# Side-chain edits in a minibinder against a Chloroflexota helix-turn-helix regulator

Target, a helix-turn-helix transcriptional regulator from a Chloroflexota bacterium (possibly one domain of it): MAGMSGRRRPLTARLEPHAVWERLNRLNMTQNELARLAGISSGYLSQLMTDRRRPGPETRRRLLEVLAAGFDDLFVLEAACEP

Starting design, a 94-residue minibinder: SSPEEAVEEALQELIEEFYEYAEYLREMLKKGFVTKGEFEYLIELFEDLVAEPTSENFDEFYEYYDQYMQDPGNEASRRLTRALRRLRRALRAQ

Co-folded model of the target and the binder:
């Protein structure tokens, strides 16, 4: 343990790309249009889709709103990468 | 105007901005957009950083915040990120 005995990294919300693509297709929407409507950059959305970053709470909310989805439709709670 | 004073000043600004972001996160926790675990872990890392503002504690907080808790479209998050960069700069000047 890195000096914090008993402390564990929490599960975080990973964006599930297959769920996103399914909804984009259903809505006849592109990934770039999703980014614009969610108020995030295309580059940031690409990072979320490839698990290079995970979304913060406001981004989670915006994606759910734009895609008309529930939390469990778009996100998987998953361990953060170890340092 | 010493390196220690620069760190202290940056830390005071950071505390104020973190308080604002933490209020925002509490609202998001109530709405289900962040988990209790995510919120509490961020608080714990922040408390460690404030108690001992070393580069090691800064990096631990910043890596978690930037990777998993940052919200680029949120004003409080942007201000917190700016305050973090100020503290990082002050720590590097030591």
């Amino acid at each position: 343990m890195a000096g914090m005995s008993g402390r564990r990294r929490p599960l975080t919300a990973r964006l599930e790309p297959h769920a996103v693509w399914e909804r984009l297709n259903r809505l006849n929407m592109t990934q770039n249009e999703l980014a614009r409507l969610a108020g995030i950059s295309s580059g940031y959305l690409s990072q979320l889709m490839t698990d290079r970053r995970r979304p913060g709470p406001e981004t989670r909310r915006r994606l759910l709103e734009v895609l008309a989805a529930g939390f469990d439709d778009l996100f998987v709670l998953e361990a953060a990468c170890e340092p | 105007s010493s390196p220690e004073e620069a760190v202290e000043e940056a830390l005071q600004e950071l505390i104020e901005e973190f308080y604002e972001y933490a209020e925002y996160l509490r609202e998001m926790l109530k709405k289900g957009f962040v988990t209790k675990g995510e919120f509490e872990y961020l608080i714990e890392l922040f408390e460690d950083l404030v108690a001992e503002p070393t580069s090691e504690n800064f990096d631990e907080f910043y890596e978690y915040y930037d990777q998993y808790m940052q919200d680029p479209g949120n004003e409080a998050s942007r201000r917190l990120t700016r305050a973090l960069r100020r503290l990082r700069r002050a720590l590097r000047a030591q």

The target site comprised an arginine-rich loop (Arg7 to Pro10), the strand carrying Thr12, a second basic loop (Arg52 to Gly56), the helix beginning at Pro57 and residues near the C-terminus. The binder met it with three helices and their adjoining loops. All structures and effects on binding reported here were computed, not measured.

## Round 1: E38M

E38M ranked far worse than the starting design. Glu38, in the binder's second helix, had formed a salt bridge with target Arg60 and lain against Pro10 and Thr12. With methionine, the binder could not be placed reliably, suggesting that an uncharged chain could not replace the ion pair.

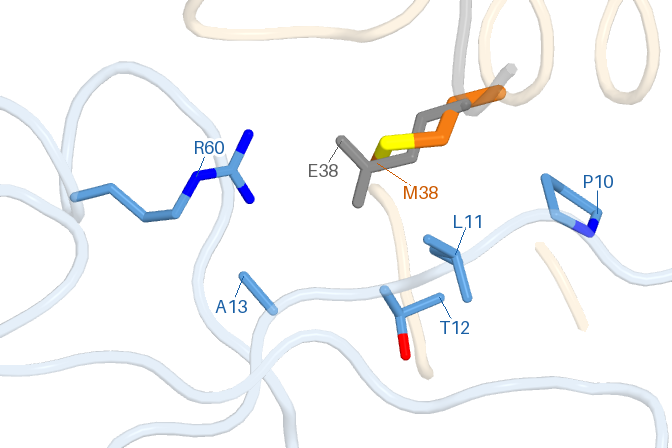
E38M near target Pro10, Thr12 and Arg60, with the old side chain gray, the new one orange and target residues blue. The close-ups each come from a single predicted structure, whose polar contacts are dashed; the discussion ignores those that don't recur across predictions.

## Round 2: G73D

G73D was predicted to bind more tightly and became the running best. Gly73, in the loop after the binder's third helix, had only grazed target Arg62. Aspartate also brushed Gly39, Ile40 and Ser41, and binder Gln70 gained a hydrogen bond to target Arg53. The acid may have suited the basic surroundings or steadied the loop.

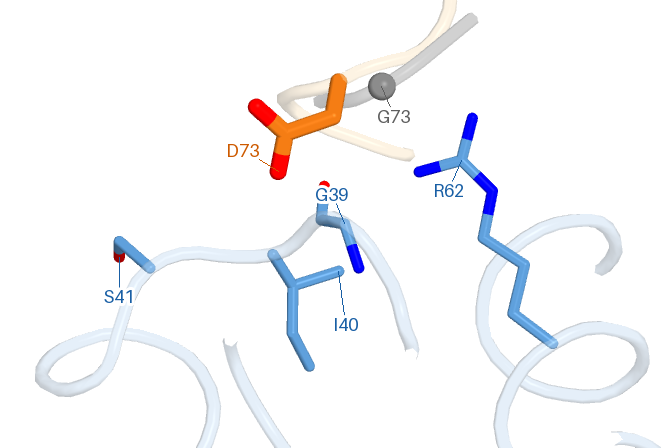
G73D with target Gly39, Ile40, Ser41 and Arg62.

## Round 3: Y24W

Y24W ranked about level with the running best and was not kept. In the binder's first helix, Tyr24 had hydrogen-bonded to the backbone of target Glu58. Tryptophan instead rested against Pro57 and Glu58, so added packing may have offset the lost bond.

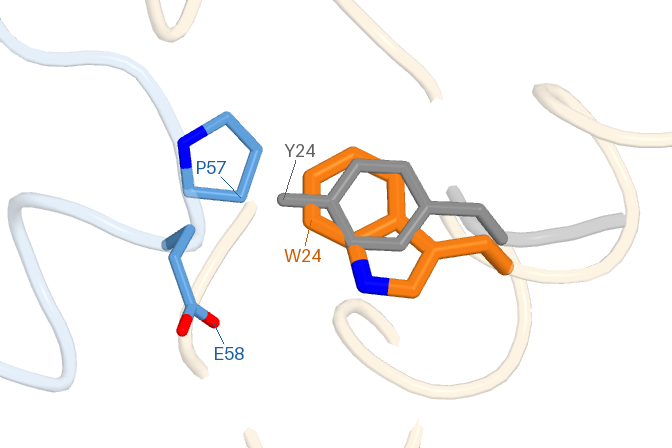
Y24W beside target Pro57 and Glu58.

## Round 4: Y24H and Y41W

Together, Y24H and Y41W ranked worse. The shorter His24 lost the bond to target Glu58 without tryptophan's compensating packing. In the binder's second helix, Trp41 kept the tyrosine's contacts with target Arg7, Arg9 and Pro10 and added Arg8. Binder Asp73 gained contacts with target Ile40 and Ser41, while Gln70 lost its bond to Arg53. Neither edit could be blamed individually.

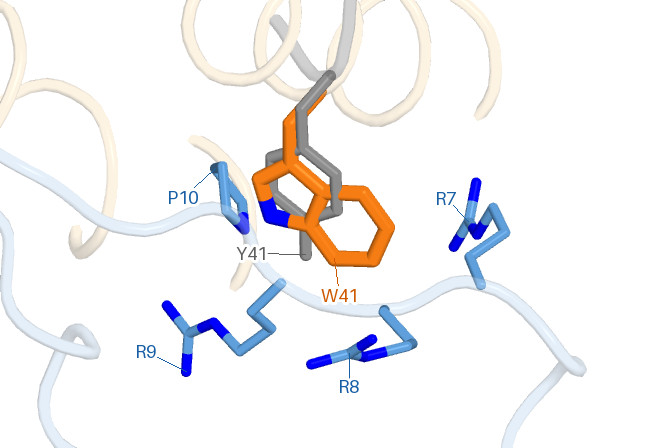
Y41W along target Arg7 to Pro10.

## Round 5: E63D

Predicted binding was weaker with E63D. Glu63, in the binder's third helix, had formed a salt bridge with target Arg9, whereas aspartate lay against Pro83. The charge was unchanged, so the shorter reach was the likely cause.

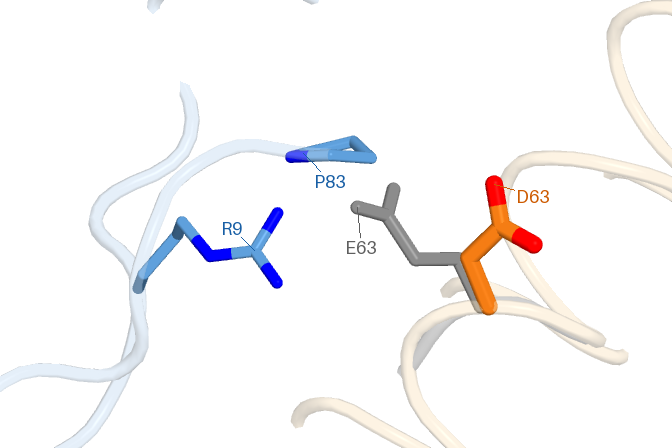
E63D with target Arg9 and Pro83.

## Round 6: E38Y and D73Q

The pair E38Y and D73Q ranked far worse and gave no dependable model of the complex. Tyrosine removed the acid that paired with target Arg60, and glutamine neutralized the loop aspartate near Arg62. Given round 1, the first change could have sufficed, but the two were not separated.

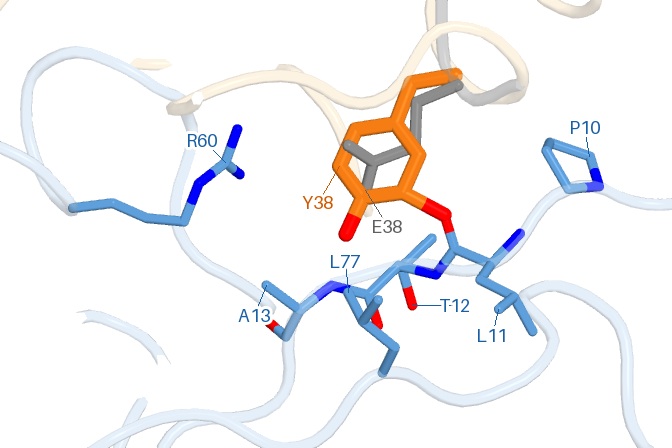
E38Y near target Thr12, Arg60 and Leu77.

## Round 7: D48N

D48N was predicted to bind more weakly. Asp48, in the binder's second helix, had formed a salt bridge with target Arg7, while asparagine made no lasting contact. Since the two are similar in size, the result pointed to a need for charge.

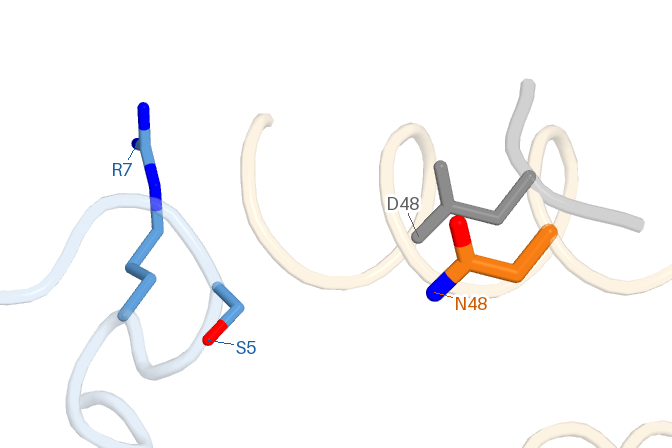
D48N near target Ser5 and Arg7.

## Round 8: M28Q and E44D

Combining M28Q with E44D gave a worse rank. Met28, in the binder's first helix, had lain against target Pro57 and Glu58; the more polar glutamine kept only Pro57. In the second helix, shortening Glu44 removed its salt bridge and packing with target Arg7. Binder Val34 also lost contact with Pro57, and binder Asp71 came close to the like-charged Glu58. Either edit could have been responsible.

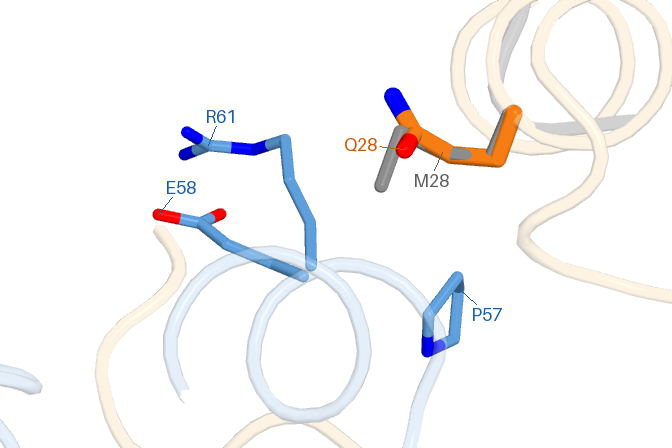
M28Q with target Pro57, Glu58 and Arg61.

## Round 9: G32W

G32W ranked worse. Both residues, in the loop after the binder's first helix, made only glancing contact with target Phe71, so the large ring added little. Binder Gln70 lost its bond to target Arg53. The loop may have needed glycine's backbone freedom, though the contacts did not establish this.

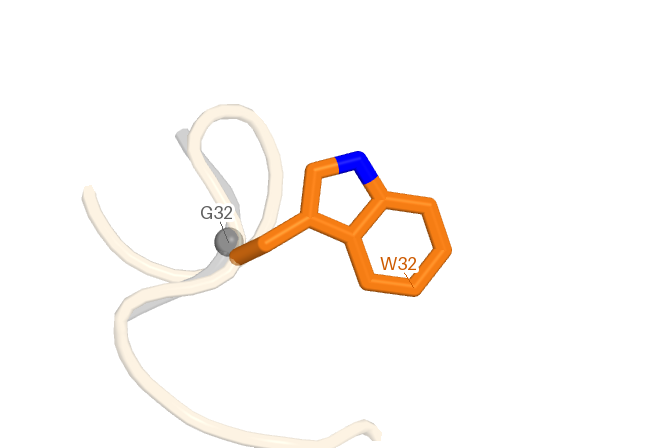
G32W, with no target residue close enough to be drawn.

## Round 10: E38S

With E38S, the design ranked far worse, and its placement on the target became uncertain. Serine is polar but short and uncharged, so it probably could neither pair with target Arg60 nor cover Thr12 as glutamate had.

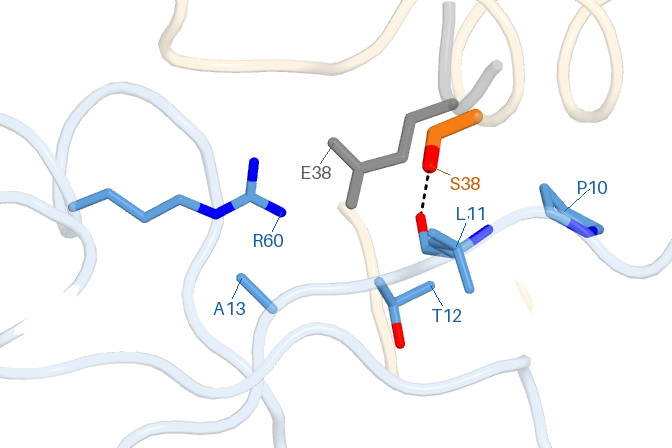
E38S near target Thr12 and Arg60.

## Round 11: E38R

E38R ranked far worse, again without a reliable binding position. Arginine put a positive charge where glutamate had paired with target Arg60. Hydrophobic, aromatic, small polar and basic replacements had all fared alike, consistent with loss of the acid as the common cause.

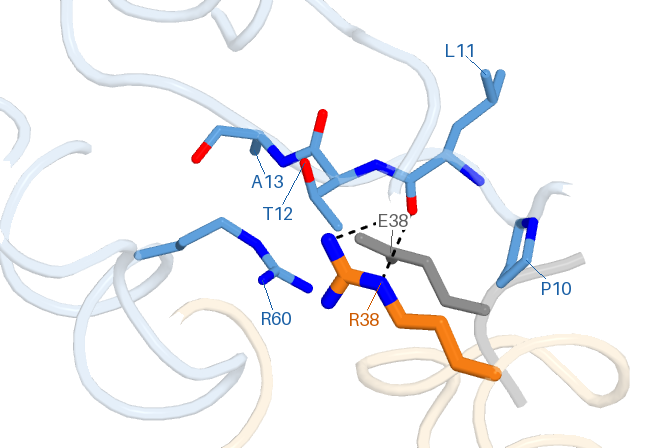
E38R near target Thr12 and Arg60.

## Round 12: Y68V and D71A

Y68V with D71A ranked far worse, leaving the bound arrangement unresolved. Tyr68, in the binder's third helix, had nestled against target Thr12, Arg54 and Ala80. Asp71, in the following loop, had hydrogen-bonded to the backbone of target Gly56, Glu58 and Thr59 and to the Thr59 side chain. Aspartate suits such a helix start, where backbone NH groups are exposed. The smaller replacements presumably gave up both sets of contacts, in unknown proportions of the total cost.

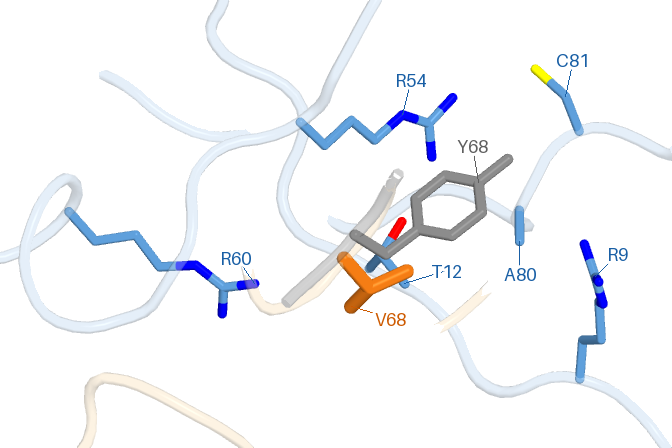
Y68V, laid onto the earlier design's pose, with target Thr12, Arg54, Arg60 and Ala80.

## Round 13: Y64F

Y64F ranked better and joined G73D in the running best. Tyr64, in the binder's third helix, had lain against target Pro10; phenylalanine also reached Thr12 and Ala80. Binder Tyr68 gained a backbone hydrogen bond to target Arg60, although Glu44 lost its packing against Arg7. Removing the hydroxyl probably let the ring settle into this largely nonpolar patch.

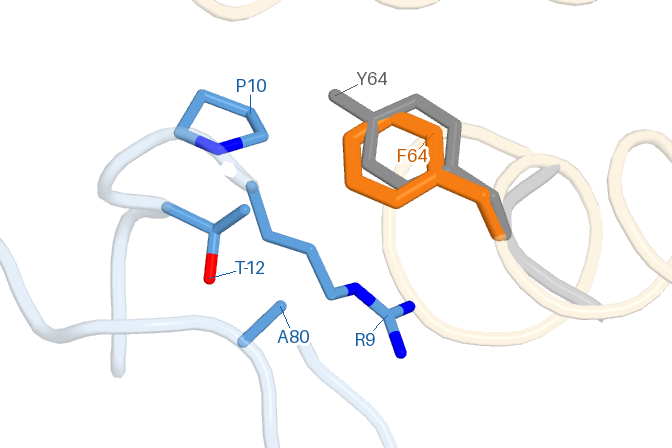
Y64F with target Pro10, Thr12 and Ala80.

## Round 14: E60D

E60D left predicted binding essentially unchanged and was set aside. Glu60, in the binder's third helix, had formed a salt bridge with target Arg7, and aspartate made no persistent contact. That bridge may have been redundant, since binder Glu44 and Asp48 also engaged Arg7.

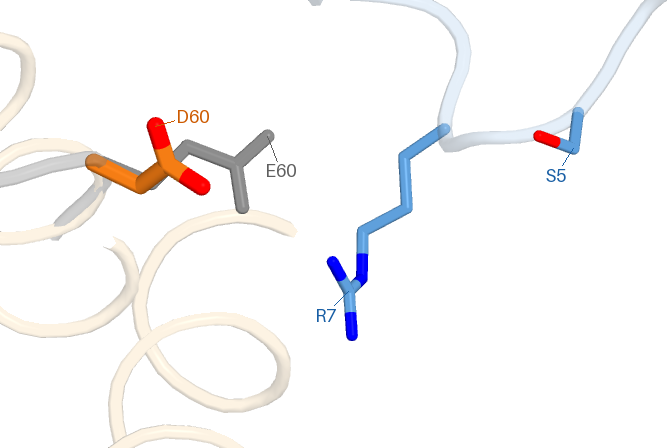
E60D near target Ser5 and Arg7.

## Round 15: Q67E

Q67E ranked far worse. Gln67, in the binder's third helix, had hydrogen-bonded to the backbone of target Arg52 and made a main-chain bond with Arg54. Glutamate only skimmed both. The binder's Glu63, Tyr68 and Gln70 also lost their links to target Arg9, Arg60 and Arg53, respectively. Despite the nearby arginines, a carboxylate, which cannot donate hydrogen bonds, apparently fitted poorly against this backbone and unsettled its neighbors.

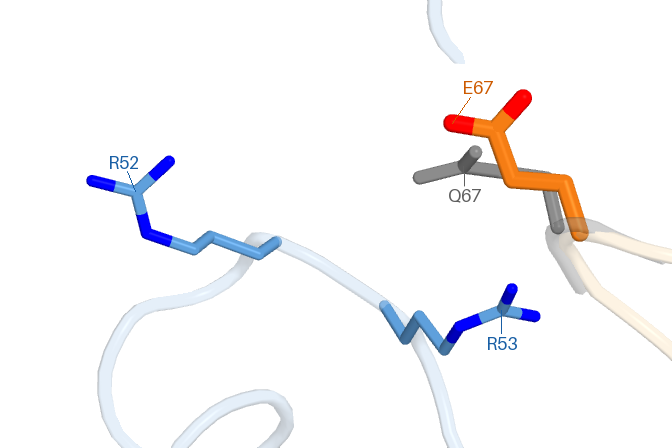
Q67E beside target Arg52 and Arg53.

## Round 16: G32F

For G32F, predicted binding was weaker. Like glycine, phenylalanine made only marginal contact with target Phe71, and binder Asp48 and Glu60 gained contacts with target Met4. These changes did not explain the decline, but the result agreed with round 9 in suggesting that this loop disfavored bulk.

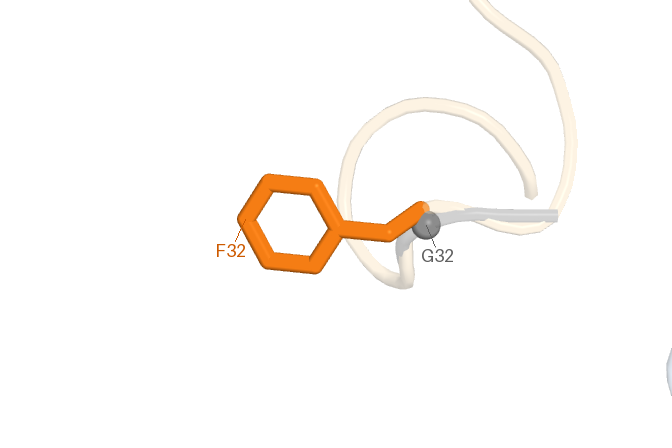
G32F, with no target residue near enough to be shown.

## Round 17: E60D and N74H

E60D together with N74H was predicted to bind more tightly, and both were kept. Asp60 again gave up the bridge to target Arg7. In the loop after the binder's third helix, His74 lay against target Glu58, replacing asparagine's hydrogen bond. Binder Gln67 lost its bond to target Arg52, so that bond alone was unlikely to explain round 15. Because E60D had been neutral by itself, histidine probably supplied the gain, although it was never tried alone.

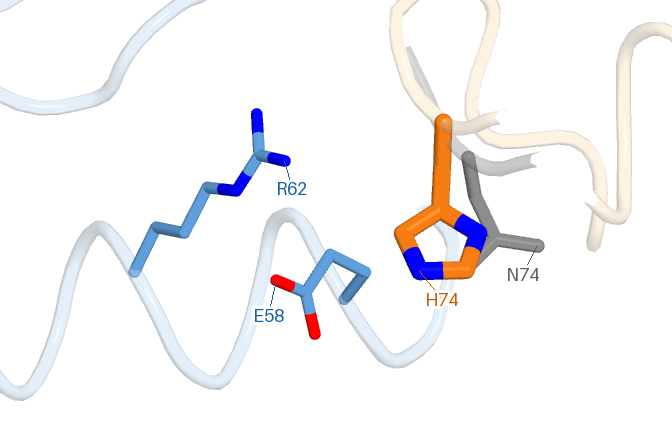
N74H with target Glu58 and Arg62.

## Final design and site preferences

The best design overall carried E60D, Y64F, G73D and N74H. It ranked far better than the start, and its interface was modelled with confidence.

Final sequence: SSPEEAVEEALQELIEEFYEYAEYLREMLKKGFVTKGEFEYLIELFEDLVAEPTSENFDDFYEFYDQYMQDPDHEASRRLTRALRRLRRALRAQ

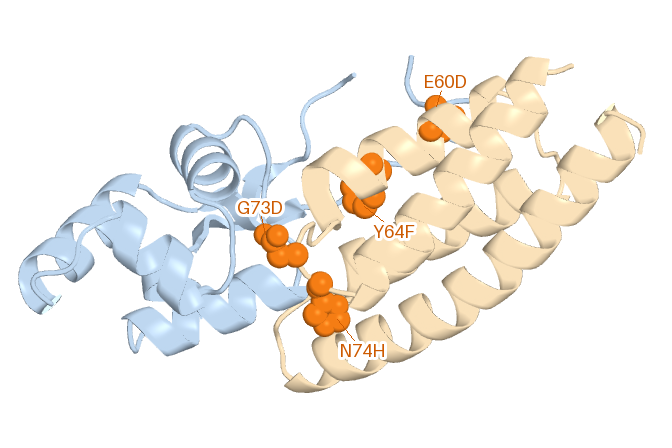
The final complex, with the target pale blue, the binder pale orange and side chains that differ from the start as orange spheres.

The predictions favored acids placed precisely against the target's arginines: binder Glu38 at Arg60 above all, the full-length Glu63 at Arg9 and Asp48 at Arg7. They also favored neutral Gln67 against the target's Arg52 to Arg54 loop, phenylalanine at binder position 64 over Pro10 and Thr12, and aspartate at 73, probably with histidine at 74.

Binder Tyr68 and Asp71 appeared important as a pair, supplying a ring against target Thr12 and hydrogen-bond acceptors at the start of the Pro57 helix. The binder's Leu25, Met28, Phe33 and Val34 gave Pro57 a hydrophobic cover, though none was varied alone. Binder position 24 tolerated tyrosine or tryptophan, and position 60 either acid.

The changes to avoid, by these predictions, were replacing Glu38, shortening Glu63, neutralizing Asp48, making position 67 acidic, shrinking Tyr68 and Asp71 together, and putting a large ring in place of Gly32.